Reading a nanobody interface on a DUF4160 protein

The surface this nanobody covers is a helical stretch that mixes hydrophobic and acidic side chains, together with the loops beside it. It belongs to a DUF4160 domain-containing protein from Pseudomonadota. All structures and outcomes here are computed, and none has been measured at the bench.

Target sequence: MLPFRLTVLRVVGLRFHFYSDEGTEPAHIHVDAGDAECKFWLSPVALARNRGMSAVDIRKIERLVYEYQVFLLEKYDDFQRQ

Starting nanobody: QVQLAESGGGLVQAGGSLRLSCAASGRTSSLIAMGWFRQAPGKERDFVAGINLAIGSTYYADSVKGRFTITRDNYKNTLYLQMDSLKPEDTAVYYCKGYQPTSEPFRVKSVWGQGTLVTVSS

In silico complex, binder last:
Amino acid sequence: MLPFRLTVLRVVGLRFHFYSDEGTEPAHIHVDAGDAECKFWLSPVALARNRGMSAVDIRKIERLVYEYQVFLLEKYDDFQRQ
Amino acid sequence: QVQLAESGGGLVQAGGSLRLSCAASGRTSSLIAMGWFRQAPGKERDFVAGINLAIGSTYYADSVKGRFTITRDNYKNTLYLQMDSLKPEDTAVYYCKGYQPTSEPFRVKSVWGQGTLVTVSS
Repeated sequence: MLPFRLTVLRVVGLRFHFYSDEGTEPAHIHVDAGDAECKFWLSPVALARNRGMSAVDIRKIERLVYEYQVFLLEKYDDFQRQ
Repeated sequence: QVQLAESGGGLVQAGGSLRLSCAASGRTSSLIAMGWFRQAPGKERDFVAGINLAIGSTYYADSVKGRFTITRDNYKNTLYLQMDSLKPEDTAVYYCKGYQPTSEPFRVKSVWGQGTLVTVSS
């Protein structure tokens, strides 16, 4: 089965999503904007990977991940439980 | 070990207000986030509001935004949910949830309270 993406939030031009093939990893969230993307761990909030986001954008996204942390943790748990 | 205990539920008329409390006890300094959830009869448990304990950021479900306020008293280790402008569709058992780290990096386990019933009559 090919992996697919589940979008959980769209905020200010940012798309927050999960991939279907990452269920064994700790809770995390992918964020993309156009061609740029990054990944954050959720507990605690920490940048895991950055491909093309500026430092300013990373700080903005980090603040949003903190804001949505509980919601994202729940969506991750729900998504990985199927 | 953390234990959570909700209180403050009851019967209230539409348009009224209630404040729920969730007292945390045990090793509460390990908590990284907390939230309120609710389960109406015959429905799945839904997210209501959450708070990050590192920086205090809050987030609300669209259905309660502007009406409910989540706060935390760090001295008393108590999470609150102020519920204003209550509607009959807010009727549910409300649960407090806490998130604790595990021995594995970035993995978390959940702690739930017992729930407190809120009934909103028309």

Numbering is sequential along each chain and follows no antibody scheme. At the start, the binder's CDR2 lies against target residues Y66 to F71, and its framework residues F37 and F47 cover target V70. CDR3 reaches from target E74 to the loops around P26 and S43. Each mutant is made from, and compared with, the best design so far, and a mutation is carried forward only if it ranks higher.

I55L, in CDR2, is predicted to be beneficial and is kept. Isoleucine and leucine both rest against target Y66, so the contacts do not explain the gain. Leucine branches farther from the backbone and may simply fit the ring more comfortably.

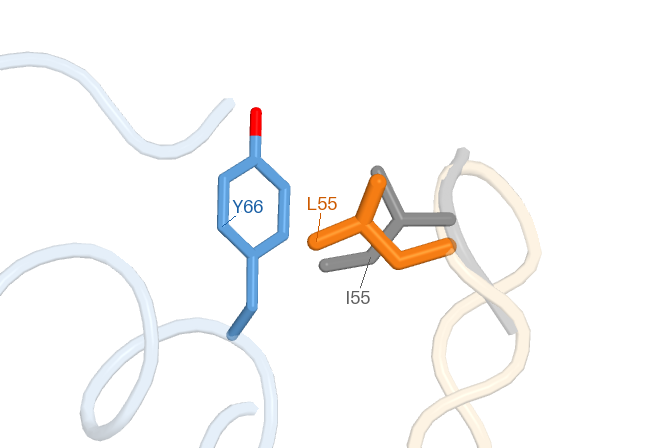
I55L beside target Y66, with the old side chain in gray, the new one in orange and the target in blue. Throughout, dashed lines are the polar contacts of just the one model drawn; the text goes by what most predictions agree on, which may be fewer bonds.

K97Y, in CDR3, ranks far lower. Lysine forms a salt bridge with target E74, whereas tyrosine only grazes V70. Binder Y99 gains a hydrogen bond to target D77, but several packing contacts elsewhere disappear. Losing the charge pair is the likely main cost.

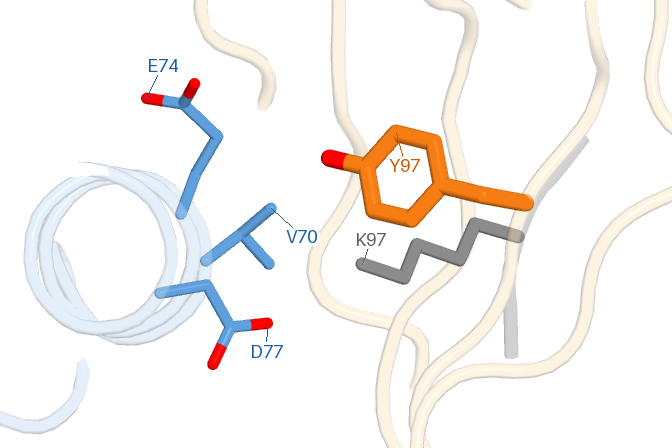
K97Y with target V70, E74 and D77.

I51V is predicted to be neutral, so isoleucine stays. Either side chain at this CDR2 position makes only marginal contact with target V70, and removing a methyl group probably changes little at the interface.

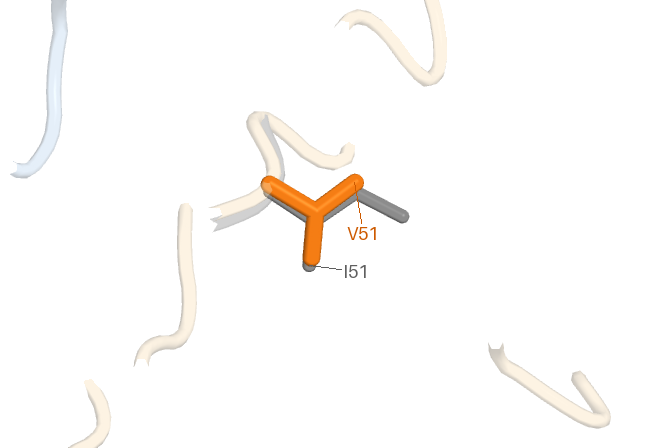
I51V, with no target residue near enough to be drawn.

A33P, in CDR1, is expected to hurt. Alanine lightly brushes target Q69 and V70, while proline sits against Q69 and L73. Binder K97 and S110 gain polar contacts with target D77, but I32 and V108 lose their packing against target S43, and S57 leaves E67. New contacts need not repay what a mutation disturbs elsewhere.

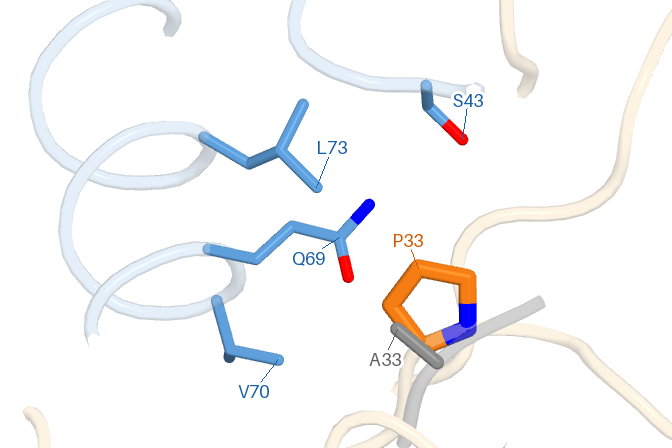
A33P with target S43, Q69, V70 and L73.

G50T gives a poorer predicted binder. Threonine at this CDR2 position presses on target V70, which glycine hardly reaches. Binder A33 and N52 also gain contact with V70, but F47 trades V70 and F71 for E74. The added bulk may displace that framework ring from its hydrophobic partners.

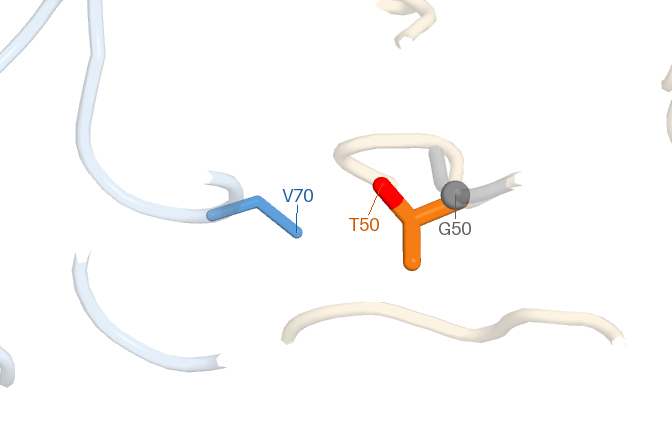
G50T and target V70, with the old binder overlaid on the new pose.

F106I, in CDR3, is predicted to bind better and becomes the best design so far. Phenylalanine lies against target P26, W41, P44 and A46. With isoleucine the pose shifts, and the residue contacts G23 and Q80 and forms a backbone-to-backbone hydrogen bond with E25. Binder T102 makes a similar bond with target S43, while A54 gains packing against Y66 and Y99 against E74. In exchange, binder R107 lets go of target T24 and P26, and F47 of F71. The benefit plausibly comes from this reseating as a whole.

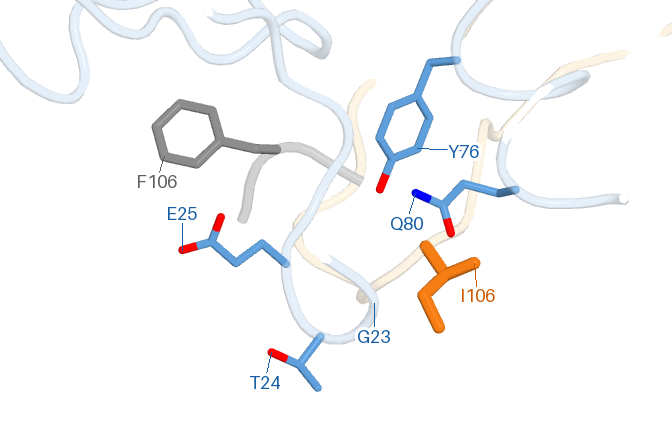
F106I with target G23, T24, E25, Y76 and Q80, the old binder overlaid on the new pose.

K97L is predicted to be strongly deleterious. The salt bridge to target E74 is gone, and the binder adopts a different pose in which leucine just brushes E67. This suggests that the charge pair helps to position the whole nanobody.

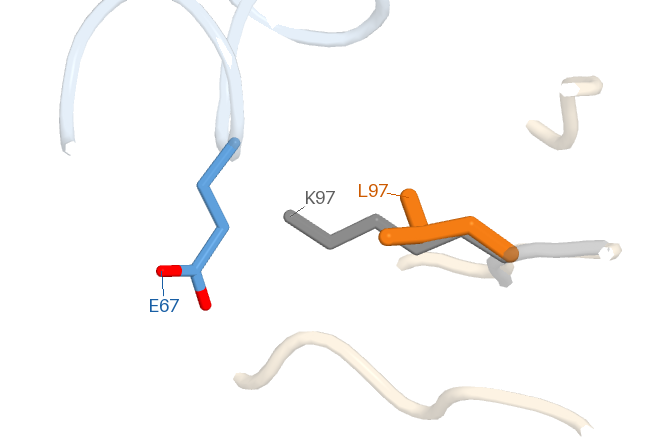
K97L and target E67, with the old binder overlaid on the new pose.

V108E ranks far lower. In the best design so far, this CDR3 valine nestles against target L73 and D77. Glutamate brings a negative charge close to both E74 and D77, and the pose shifts, most likely through repulsion.

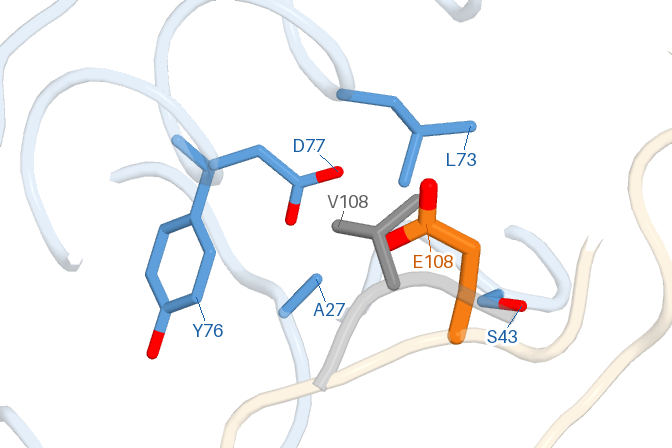
V108E with target A27, S43, L73, Y76 and D77.

I106L is predicted to bind much worse. Isoleucine contacts target G23 and Q80 and bonds to the E25 backbone, but the leucine mutant cannot be placed reliably, leaving no new contacts to interpret. Since phenylalanine also ranks below isoleucine, branching next to the backbone may be what suits this loop.

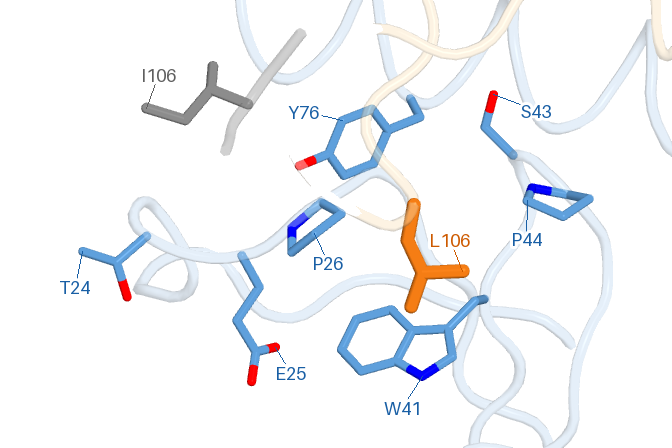
I106L overlaid on the earlier design's pose, near target residues including T24, E25, P26 and W41.

P101D, also in CDR3, is expected to hurt badly. Proline only skims target S43 and P44, yet the mutant has no dependable pose. Such light contact does not explain the loss. Proline may hold the loop in shape, or another negative charge may be unwelcome near an acidic target surface.

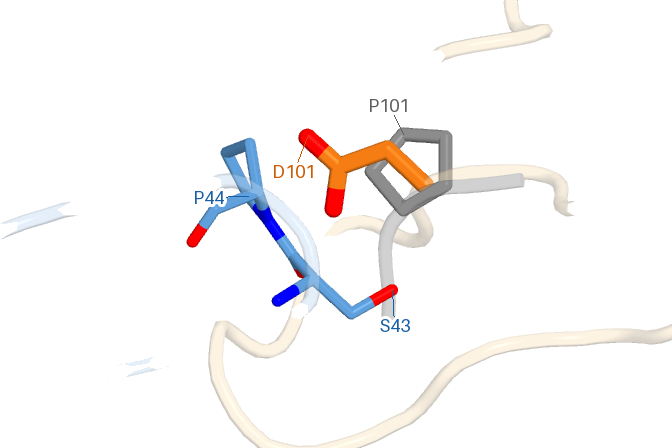
P101D overlaid on the earlier design's pose, with target S43 and P44.

T102R ranks lower. The backbone hydrogen bond to target S43 gives way to a glancing contact with P26, and binder I106 loses its bond to target E25. Arginine has the same backbone groups as threonine, so the side chain probably affects how CDR3 presents them.

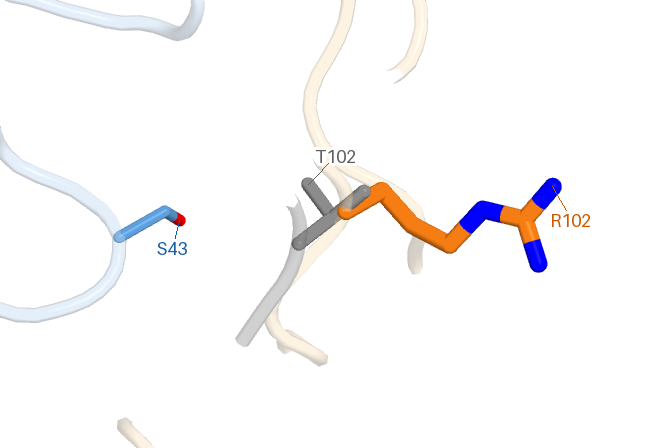
T102R with target S43.

S57R, in CDR2, is predicted to be deleterious. Serine sits against target E67. Arginine keeps that contact and adds Y66, but also approaches the positive charge of target R63. Repulsion may outweigh the extra packing, even with a glutamate next door.

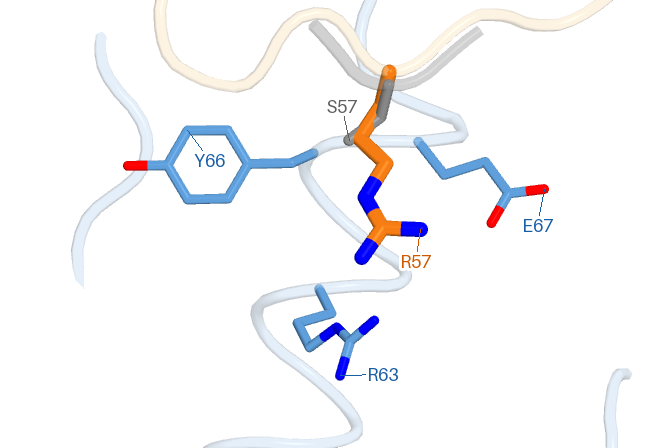
S57R with target R63, Y66 and E67.

K97N is a far poorer predicted binder. Asparagine is short and neutral, so it cannot reproduce the salt bridge to target E74, and no reliable pose emerges. Aromatic, aliphatic and polar replacements all rank far lower here, which points to the missing charge.

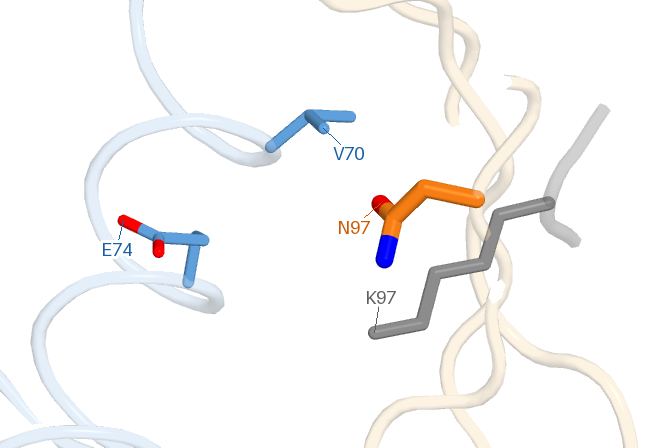
K97N with target V70 and E74.

N52G is predicted to bind far worse. This CDR2 asparagine lies against target Y66 and hydrogen-bonds to Q69, and with glycine the binder's placement becomes uncertain. Removing the side chain takes away its packing and may also loosen the loop.

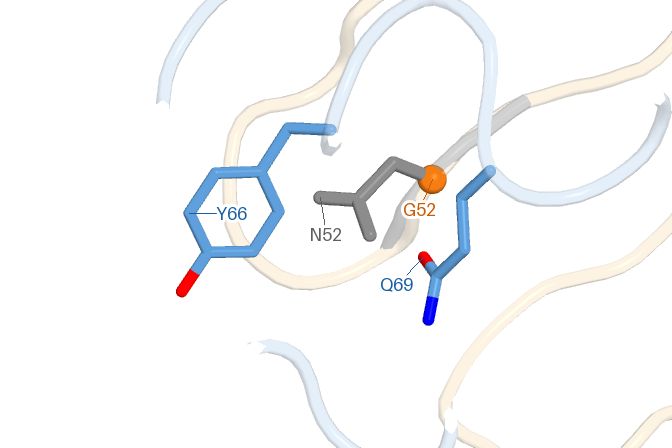
N52G overlaid on the earlier design's pose, with target Y66 and Q69.

Y59L is expected to help and is carried forward. Tyrosine contacts target Y68 and F71, whereas leucine keeps only Y68. Meanwhile, binder N52 moves its hydrogen bond from target Q69 to the backbone of Y66. The smaller side chain may let CDR2 settle more favorably, although the contacts alone do not establish why.

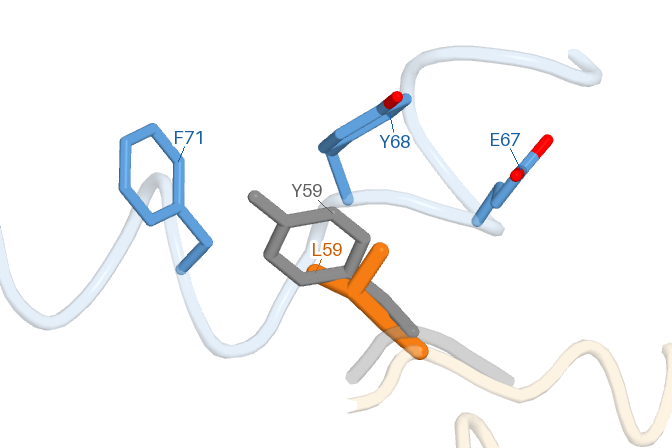
Y59L with target E67, Y68 and F71.

N52W ranks far lower. Asparagine now both touches target Y66 and bonds to its backbone, while the tryptophan mutant yields no trustworthy pose. With both glycine and a bulky ring disfavored, the position appears to need a compact side chain that can hydrogen-bond.

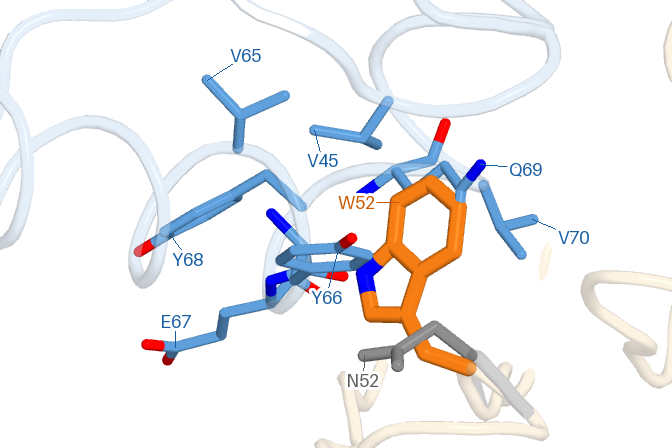
N52W overlaid on the earlier design's pose, with target V45 and V65 through V70.

P105V, in CDR3, is predicted to bind worse. Proline rests on target T24, while valine scarcely reaches P26. Neighboring I106 also loses its bond to target E25 and its contact with Q80, so the proline ring may help to orient the next residue.

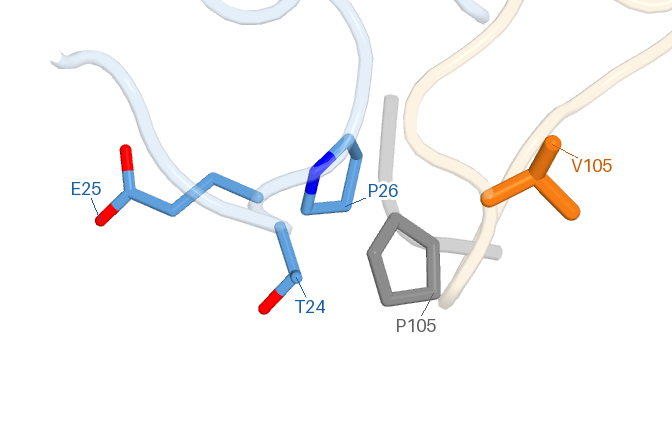
P105V with target T24, E25 and P26.

K97R ranks lower. Arginine keeps the salt bridge to target E74 and adds one to D77, but binder Y99 loses its hydrogen bond to E74. Binder N52 switches its bond back to target Q69, and A54 leaves Y66, although F37 and L59 gain packing. The penalty is milder than for the uncharged replacements, suggesting that charge matters most and that lysine's shape better suits the surrounding contacts.

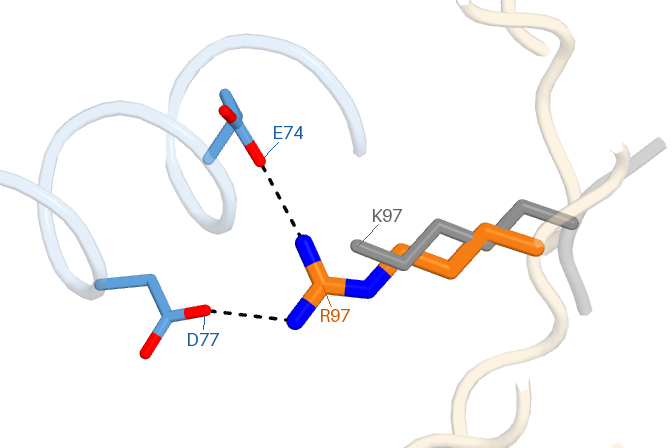
K97R with target E74 and D77.

The best design overall carries I55L/Y59L/F106I. It is predicted to bind far better than the starting nanobody, and its interface is modelled with confidence.

Final sequence: QVQLAESGGGLVQAGGSLRLSCAASGRTSSLIAMGWFRQAPGKERDFVAGINLALGSTLYADSVKGRFTITRDNYKNTLYLQMDSLKPEDTAVYYCKGYQPTSEPIRVKSVWGQGTLVTVSS

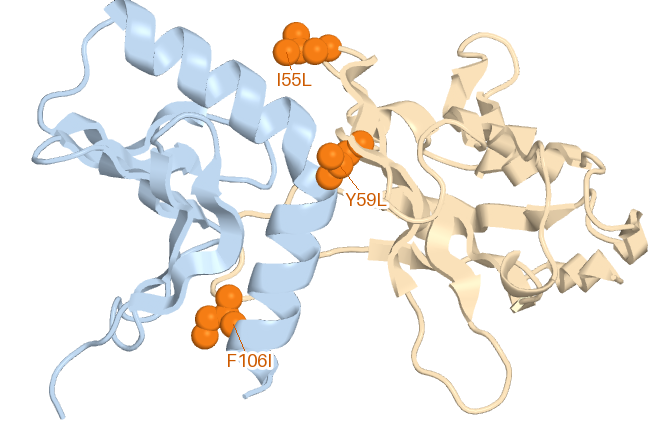
The whole final complex, with the target in pale blue, the binder in pale orange and side chains that differ from the start as orange spheres.

On the acidic part of this target, the predictions favor lysine at binder position 97, paired with target E74, which also accepts a hydrogen bond from binder Y99. Around that pair, binder F37, F47, Y99 and V108 cover target V70, L73, E74 and D77. In CDR2, they favor asparagine at 52 and leucine at 55 against target Y66, and leucine at 59 against Y68, with small residues retained at 50 and 57, as at 33 in CDR1.

Along the target's loops, the predictions favor a CDR3 that offers backbone hydrogen bonds to S43 and E25, using T102 and I106, apparently supported by prolines at 101 and 105. They argue against removing the charge at 97, putting an acid at 108 near target E74 and D77, or putting arginine at 57 near target R63. Even conservative swaps such as I106L and K97R are disfavored, and an added contact is worth judging by what it does to the rest of the modelled interface.